Biochemist: A loop phenylalanine stands out at this site, ringed by binder side chains. What are the two proteins?

Structural biologist: The target is a TfoX N-terminal domain-containing protein from a Chloroflexota bacterium, and the design is a 66-residue minibinder. Every structure here is predicted, and the verdicts on binding are computed from those structures rather than measured.

Biochemist: The target sequence is: MAKEYLERLSAFVVDATSDLSGNIDLECKHFFSGAALYADGRICVSLTPVGLAIKLPEETKDNLLKDKKAVPLTYFPEGPAKKGYALFVGGVGEGSEMLHGYVKESIEFVLALPAPKRKRK

The starting binder is: GLPLSEEEAEALRRMIRRARRYLGFDPNSLSREEKRVLMEMAREHLGIEARDPDEFIRAVKRVLAQ

Predicted starting complex, target first:
Amino acid sequence: MAKEYLERLSAFVVDATSDLSGNIDLECKHFFSGAALYADGRICVSLTPVGLAIKLPEETKDNLLKDKKAVPLTYFPEGPAKKGYALFVGGVGEGSEMLHGYVKESIEFVLALPAPKRKRK
Amino acid sequence: GLPLSEEEAEALRRMIRRARRYLGFDPNSLSREEKRVLMEMAREHLGIEARDPDEFIRAVKRVLAQ
């Protein structure tokens, strides 16, 4: 049921984003048979029967795939891989704390925020 | 509407029925992001291109109705 996914994703997101400012509008909503996180209305994470999918910069996604820490996101056998996503087939649960960094990176990515990488500007 | 050959319409119908089985959705109750997901799926899997998600979903409803 989508209600179970919404509850699980919401709890996971609260934990993953506990150190973020309140300036970002984070909302979990129903998404197909599961749930998705939206940052300022832009989808970034989903939790569905196939697992936890995180929209990430290409380099981060490619490294996760190469290291076999994630797989490409497909919604059904023989379906096309959705570009820009890394899929964690275990979903959310014990040990998901290692994914918090990817959730935060995804939020930054979808917002196209200027990164504070240039501290000397 | 989105013009589809007979072959494209059948391929789209088949893909949407499969996606509906796994994703669980009502074509009449899709959010805009859900429409975008399905539209992108059709483009990547079938080469079918729509101008926007609403045009695409109207075509989906059309092929499901036959």
């Amino acid at each position: 049921m989508a209600k179970e996914y919404l509850e699980r994703l919401s709890a996971f997101v609260v934990d993953a984003t506990s150190d973020l400012s309140g300036n970002i509008d984070l909302e979990c909503k129903h998404f197909f048979s599961g749930a998705a996180l939206y940052a300022d209305g832009r989808i970034c994470v989903s939790l569905t029967p196939v697992g936890l999918a995180i929209k990430l910069p290409e380099e981060t996604k490619d490294n996760l795939l190469k290291d076999k820490k994630a797989v490409p996101l497909t919604y059904f056998p023989e379906g096309p891989a959705k570009k820009g996503y890394a899929l964690f087939v275990g979903g959310v649960g014990e040990g998901s704390e290692m994914l918090h960094g990817y959730v935060k990176e995804s939020i930054e990515f979808v917002l196209a925020l200027p990164a504070p990488k240039r501290k000397r500007k | 509407g989105l013009p589809l050959s007979e072959e494209e319409a059948e391929a789209l119908r088949r893909m949407i029925r499969r996606a509906r089985r796994y994703l669980g959705f009502d074509p009449n109750s899709l959010s805009r992001e859900e429409k975008r997901v399905l539209m992108e799926m059709a483009r990547e899997h079938l080469g079918i291109e729509a101008r926007d998600p609403d045009e695409f979903i109207r075509a989906v409803k059309r092929v499901l109705a036959q």

How do they meet?

Structural biologist: That phenylalanine is target Phe32, surrounded by binder Leu23, Phe25, Glu34, Val37 and Leu38. The binder's first helix also lies against target Phe76 and Pro77, while its second runs from target Ile43 to Pro80 and Lys82. Each trial makes swaps in the best binder so far, the working design.

Biochemist: What happens with p.Glu33Trp/p.His45Phe?

Structural biologist: The model rates it less likely to bind. Both swaps are in the second helix. Trp33 keeps the glutamate's contact with target Ile43, adds Tyr38 and hydrogen-bonds to the Gly41 backbone. Phe45 spreads from target Pro80 onto Glu78 and Gly79. The added contacts don't explain the decline.

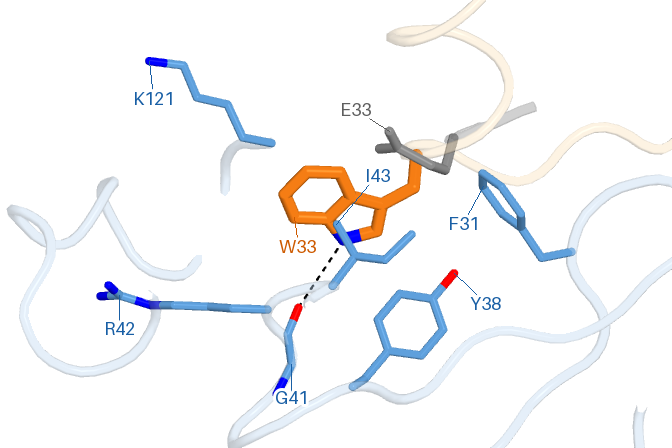
The swap p.Glu33Trp near target Phe31, Tyr38 and Ile43, with the old side chain gray, the new one orange and target residues blue. The close-ups each come from a single predicted structure, whose polar contacts are dashed; some don't hold up in repeat predictions, and the text doesn't count them.

Biochemist: And p.Leu23Val/p.Glu40Pro/p.Met41Ser?

Structural biologist: Binding becomes far less likely, and the model finds no reliable placement. Leu23 normally rests on target Phe32 and Tyr75, Glu40 forms a salt bridge with target Lys82, and Met41 covers target Tyr75, Phe76 and Pro80. Smaller side chains probably leave gaps, and proline removes the charge and may disrupt the second helix.

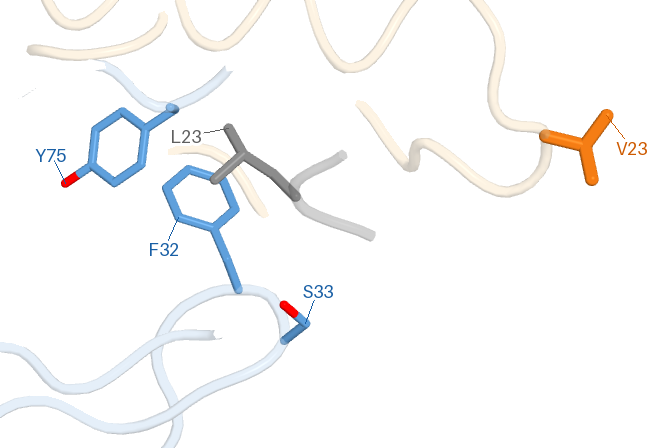
The swap p.Leu23Val, overlaid on the earlier pose, with target Phe32, Ser33 and Tyr75.

Biochemist: What about p.Pro27Val/p.His45Gln?

Structural biologist: This is more likely to bind, by the model, and becomes the working design. Binder position 27, in a loop, has no stable target contact either way. Gln45 keeps the histidine's contact with target Pro80 and adds a hydrogen bond to the Glu78 backbone. That bond plausibly helps, though the valine could contribute indirectly.

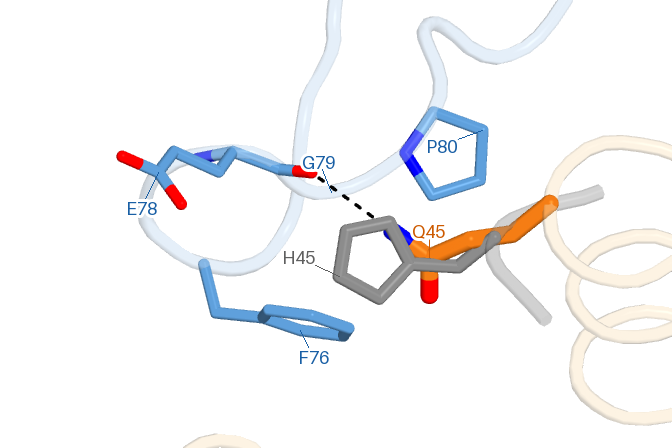
The swap p.His45Gln beside target Glu78, Gly79 and Pro80.

Biochemist: How does p.Met15Phe/p.Val37Thr/p.Glu44Asp fare?

Structural biologist: The predicted likelihood of binding rises, so all three swaps join the working design. In the first helix, Phe15 reaches target Phe76, where methionine had no lasting contact. Thr37 stays on target Phe32 but trades Phe31 and Tyr75 for Lys82. Asp44 only grazes the target, giving up the glutamate's Pro80 packing and a salt bridge it had formed with Lys83. Leu23 also loses one hydrogen bond to target Ser33. The new aromatic pairing may outweigh these losses, but it isn't tested alone.

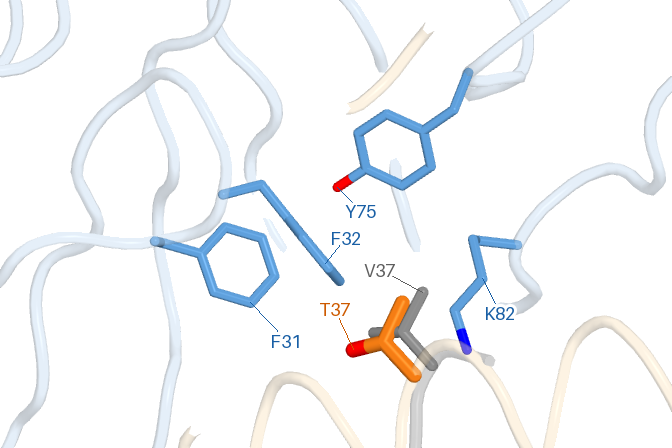
The swap p.Val37Thr among target Phe31, Phe32, Tyr75 and Lys82.

Biochemist: Then p.Glu33Asp/p.Glu34Arg/p.Gln45Met?

Structural biologist: It is much less likely to bind, with no dependable pose from the model. Glu33 had been lying on target Tyr38 and Ile43, and Glu34 on target Phe31 and Phe32, hydrogen-bonding to the latter's backbone. Shortening one glutamate and reversing the other's charge could upset this patch, while methionine cannot reproduce Gln45's hydrogen bond.

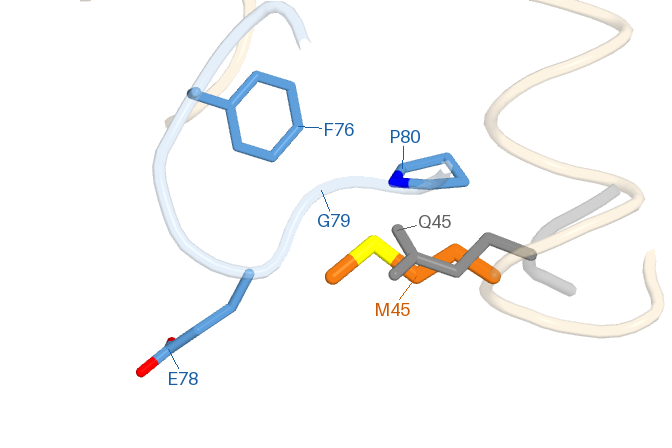
The swap p.Gln45Met near target Glu78, Gly79 and Pro80.

Biochemist: What comes of p.Glu33Ser/p.Gln45His?

Structural biologist: By the model, it is less likely to bind. Ser33 hydrogen-bonds to target Tyr38 but no longer reaches Ile43. His45 retains target Pro80 without the Glu78 bond, which fits the idea that glutamine helps there. Extra packing by binder Phe15, Thr37 and Met41 apparently doesn't compensate.

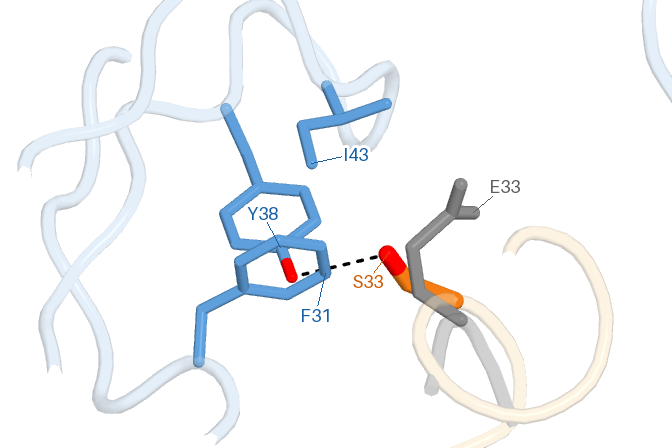
The swap p.Glu33Ser with target Phe31, Tyr38 and Ile43.

Biochemist: And p.Arg18Phe/p.Arg32Gln?

Structural biologist: Its modelled chance of binding falls. Arg18, in the first helix, lies along target Phe76 and hydrogen-bonds to the Pro77 backbone, and phenylalanine holds neither contact. Binder Gln32 loses the arginine's faint touch on target Lys117. Leu23 and Thr37 gain hydrogen bonds, but Glu40's salt bridge and Gln45's bond vanish. Arginine's long stem and polar tip seem suited to position 18.

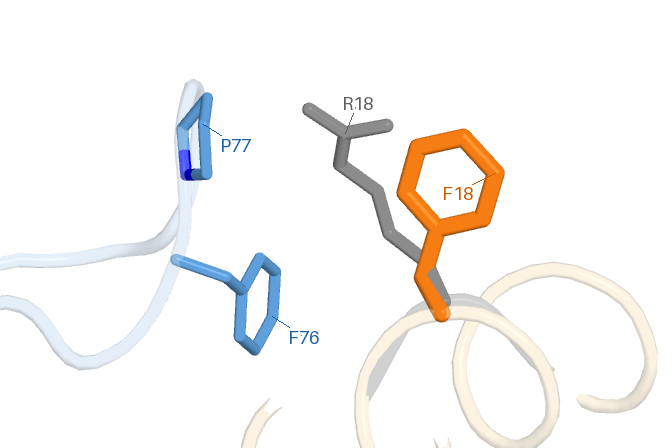
The swap p.Arg18Phe beside target Phe76 and Pro77.

Biochemist: What does p.Arg18Ile/p.Tyr22Phe/p.Leu23Gln do?

Structural biologist: It leaves the design far less likely to bind, by the model. Ile18 touches target Phe76 but lacks the Pro77 bond. Phe22 packs on both residues, as tyrosine does. Gln23 stays against target Phe32 and Tyr75 and gains hydrogen bonds to Ser33 and the Tyr75 backbone. Burying a polar amide among rings may cost more than those bonds repay.

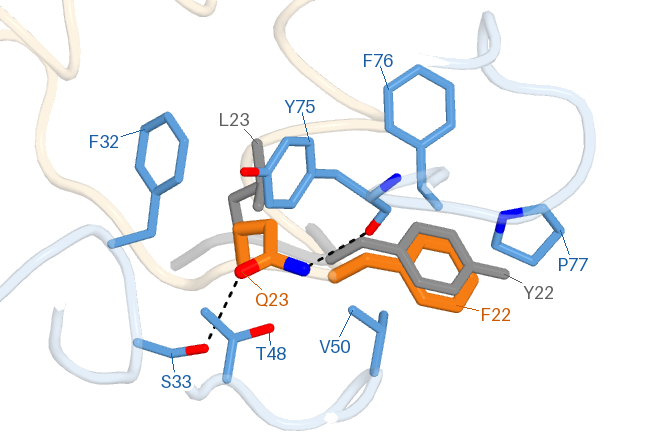
The swaps p.Leu23Gln/p.Tyr22Phe with target Phe32, Ser33, Tyr75, Phe76 and Pro77.

Biochemist: How about p.Leu23Tyr/p.Thr37Trp?

Structural biologist: The predicted chance of binding drops sharply. Tyr23 bonds to the target Tyr75 backbone but loses the backbone pairing with Ser33. Trp37 extends beyond threonine's contacts to target Phe31, Ile43, Leu73 and Tyr85. The binder shifts, and Glu33, Met41 and Gln45 each lose a contact. The bulky rings probably push the helices out of position.

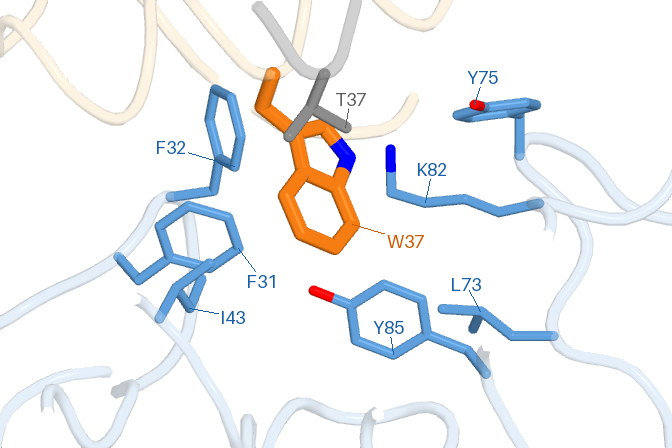
The swap p.Thr37Trp among target Phe31, Phe32, Ile43, Leu73, Lys82 and Tyr85.

Biochemist: And p.Arg32Gln/p.Gln45Glu?

Structural biologist: The model makes this less likely to bind. Binder Gln32 again misses target Lys117. Glu45 stays on target Pro80 but loses the Glu78 bond, perhaps because a carboxylate cannot donate to a backbone carbonyl as an amide can. Asp44 settles onto target Pro80, evidently without making up the difference.

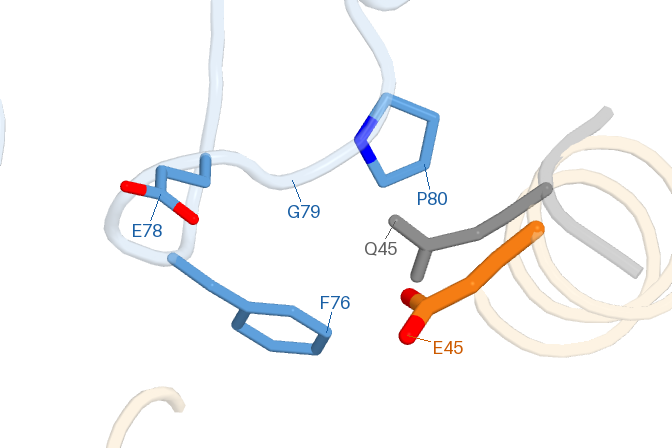
The swap p.Gln45Glu near target Glu78, Gly79 and Pro80.

Biochemist: What follows from p.Leu23Tyr/p.Phe25Tyr/p.Leu38His?

Structural biologist: It is far less likely to bind, and the model cannot settle on a pose. Leu23, the loop residue Phe25 and Leu38 in the second helix all press on target Phe32. Adding bulk and polar groups presumably spoils that hydrophobic enclosure.

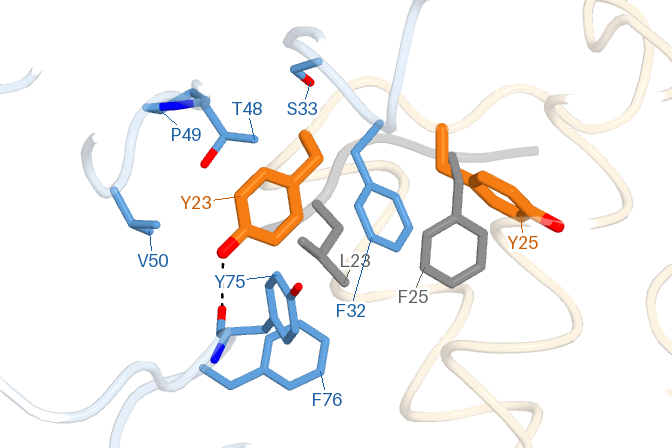
The swaps p.Leu23Tyr/p.Phe25Tyr around target Phe32, Ser33 and Tyr75.

Biochemist: Then p.Arg18His/p.Met41Arg?

Structural biologist: Modelled binding is much less likely, with no trustworthy arrangement of the complex. Histidine may be too short to copy Arg18's bond to target Pro77. Arg41 would replace the methionine on target Tyr75, Phe76 and Pro80 with a positive charge, close to target Lys82. Either could be responsible.

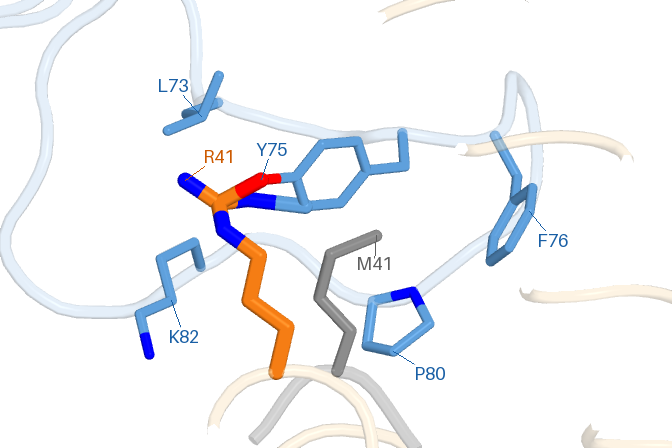
The swap p.Met41Arg with target Tyr75, Phe76, Pro80 and Lys82.

Biochemist: Where does p.Leu23Ile/p.Arg32Ile/p.Glu34Ala land?

Structural biologist: Well below the working design in predicted likelihood of binding. Ile23 still meets target Phe32 and Tyr75, but the backbone-to-backbone bond with Ser33 gives way to a different hydrogen bond. Binder Ile32 has no consistent contact, and Ala34 keeps its packing but loses the bond to the target Phe32 backbone. The binder moves and Glu40's salt bridge breaks, suggesting that the lost bonds help position it.

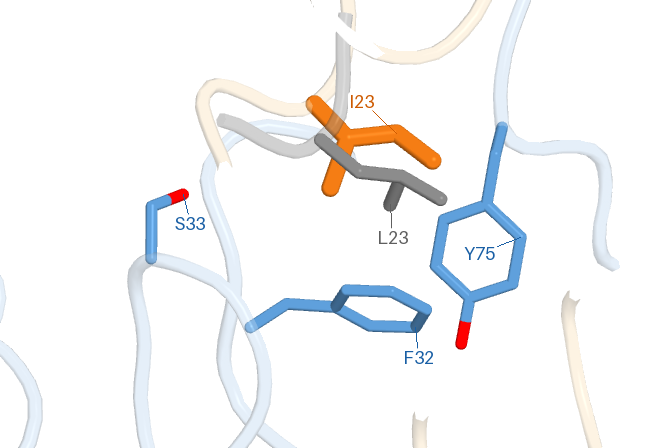
The swap p.Leu23Ile beside target Phe32, Ser33 and Tyr75.

Biochemist: What about p.Glu7Arg/p.Met39Ala/p.Glu49Lys?

Structural biologist: It is about as likely to bind as before, by the model, and isn't carried forward. These positions, in the first helix, second helix and a loop respectively, have no steady hold on the target before or after. That probably explains why even charge reversals matter little.

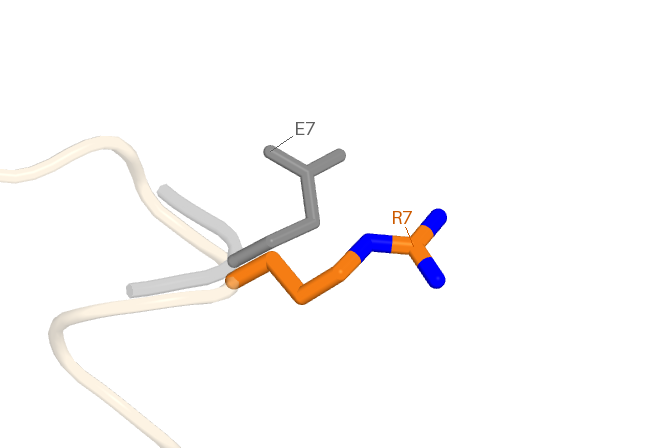
The swap p.Glu7Arg, with no target residue close enough to draw.

Biochemist: And p.Phe25Leu/p.Asp44Asn?

Structural biologist: The model judges it far less likely to bind. Leu25 still touches target Phe32. Asn44 brushes only target Pro80, whereas aspartate also skims Ala81 and Lys83. Thr37 gains a hydrogen bond to target Lys82, and Gln45 loses its bond. Removing an aromatic ring, or a negative charge near lysines, could matter, but the contacts hardly explain so large a fall.

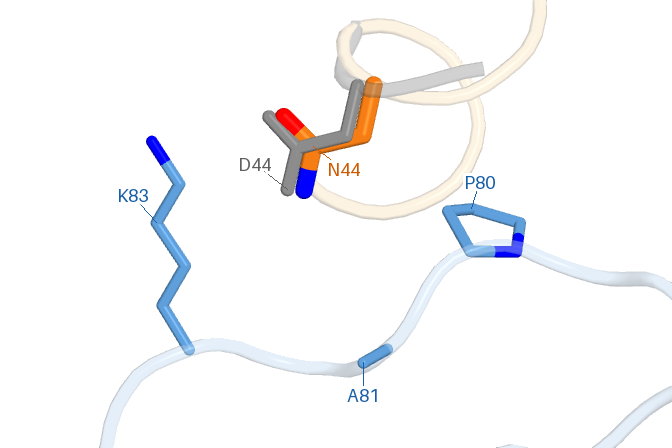
The swap p.Asp44Asn near target Pro80, Ala81 and Lys83.

Biochemist: What happens with p.Tyr22Glu/p.Glu34Asp?

Structural biologist: Binding is predicted to be much less likely, and no convincing pose emerges. Glutamate replaces the ring covering target Phe76 and Pro77 with a charge, likely a poor match for that nonpolar surface. Asp34 may be too short to reach the target Phe32 backbone.

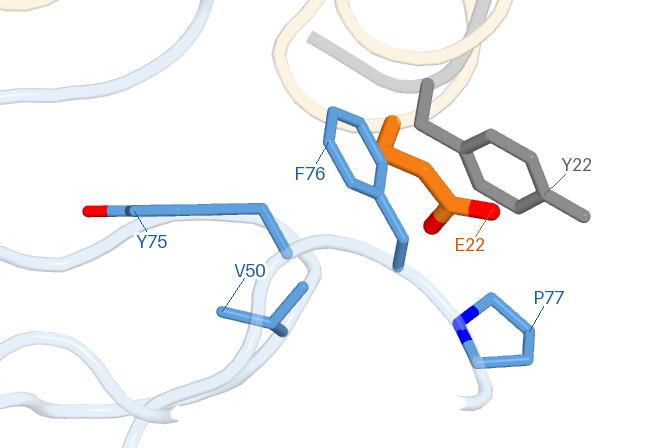
The swap p.Tyr22Glu with target Tyr75, Phe76 and Pro77.

Biochemist: Which design is best overall?

Structural biologist: The one carrying p.Met15Phe/p.Pro27Val/p.Val37Thr/p.Glu44Asp/p.His45Gln. By the model, it is far more likely to bind than the starting design, and its interface is predicted with confidence.

Its sequence is: GLPLSEEEAEALRRFIRRARRYLGFDVNSLSREEKRTLMEMARDQLGIEARDPDEFIRAVKRVLAQ

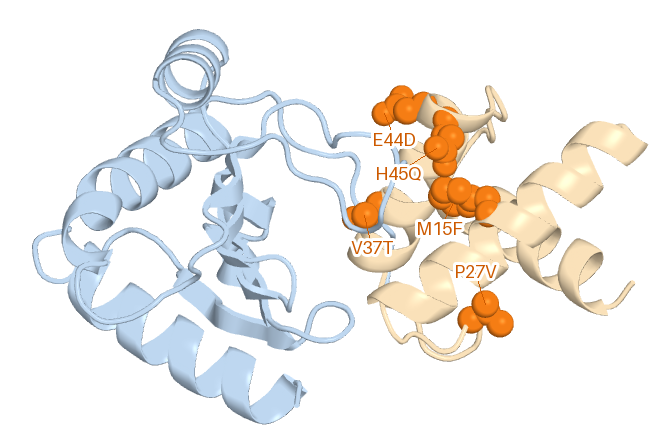
The final complex, with the target pale blue, the binder pale orange and side chains that differ from the start as orange spheres.

Biochemist: So what does this target want from a binder?

Structural biologist: The predictions favor hydrophobic cover for two aromatic patches, though the swaps always come in groups, so individual preferences are inferred. Around target Phe32, that means binder Leu23, Phe25 and Leu38, with a compact residue such as threonine at 37. Over target Phe76 and its neighbors, it means Phe15, Ala19, a ring at 22 and Met41.

They also favor polar side chains that reach the target's loop backbones: Arg18 to Pro77, Glu34 to Phe32 and Gln45 to Glu78. Binder Leu23 pairs its backbone with target Ser33, Glu40 offers a charge to target Lys82, and Glu33 rests on target Tyr38 and Ile43.

The predictions argue against charges at binder positions 22 and 41, large rings at 23, 33 and 37, and replacements that remove those backbone bonds. Extra contacts are a poor guide if they come at the cost of the existing fit.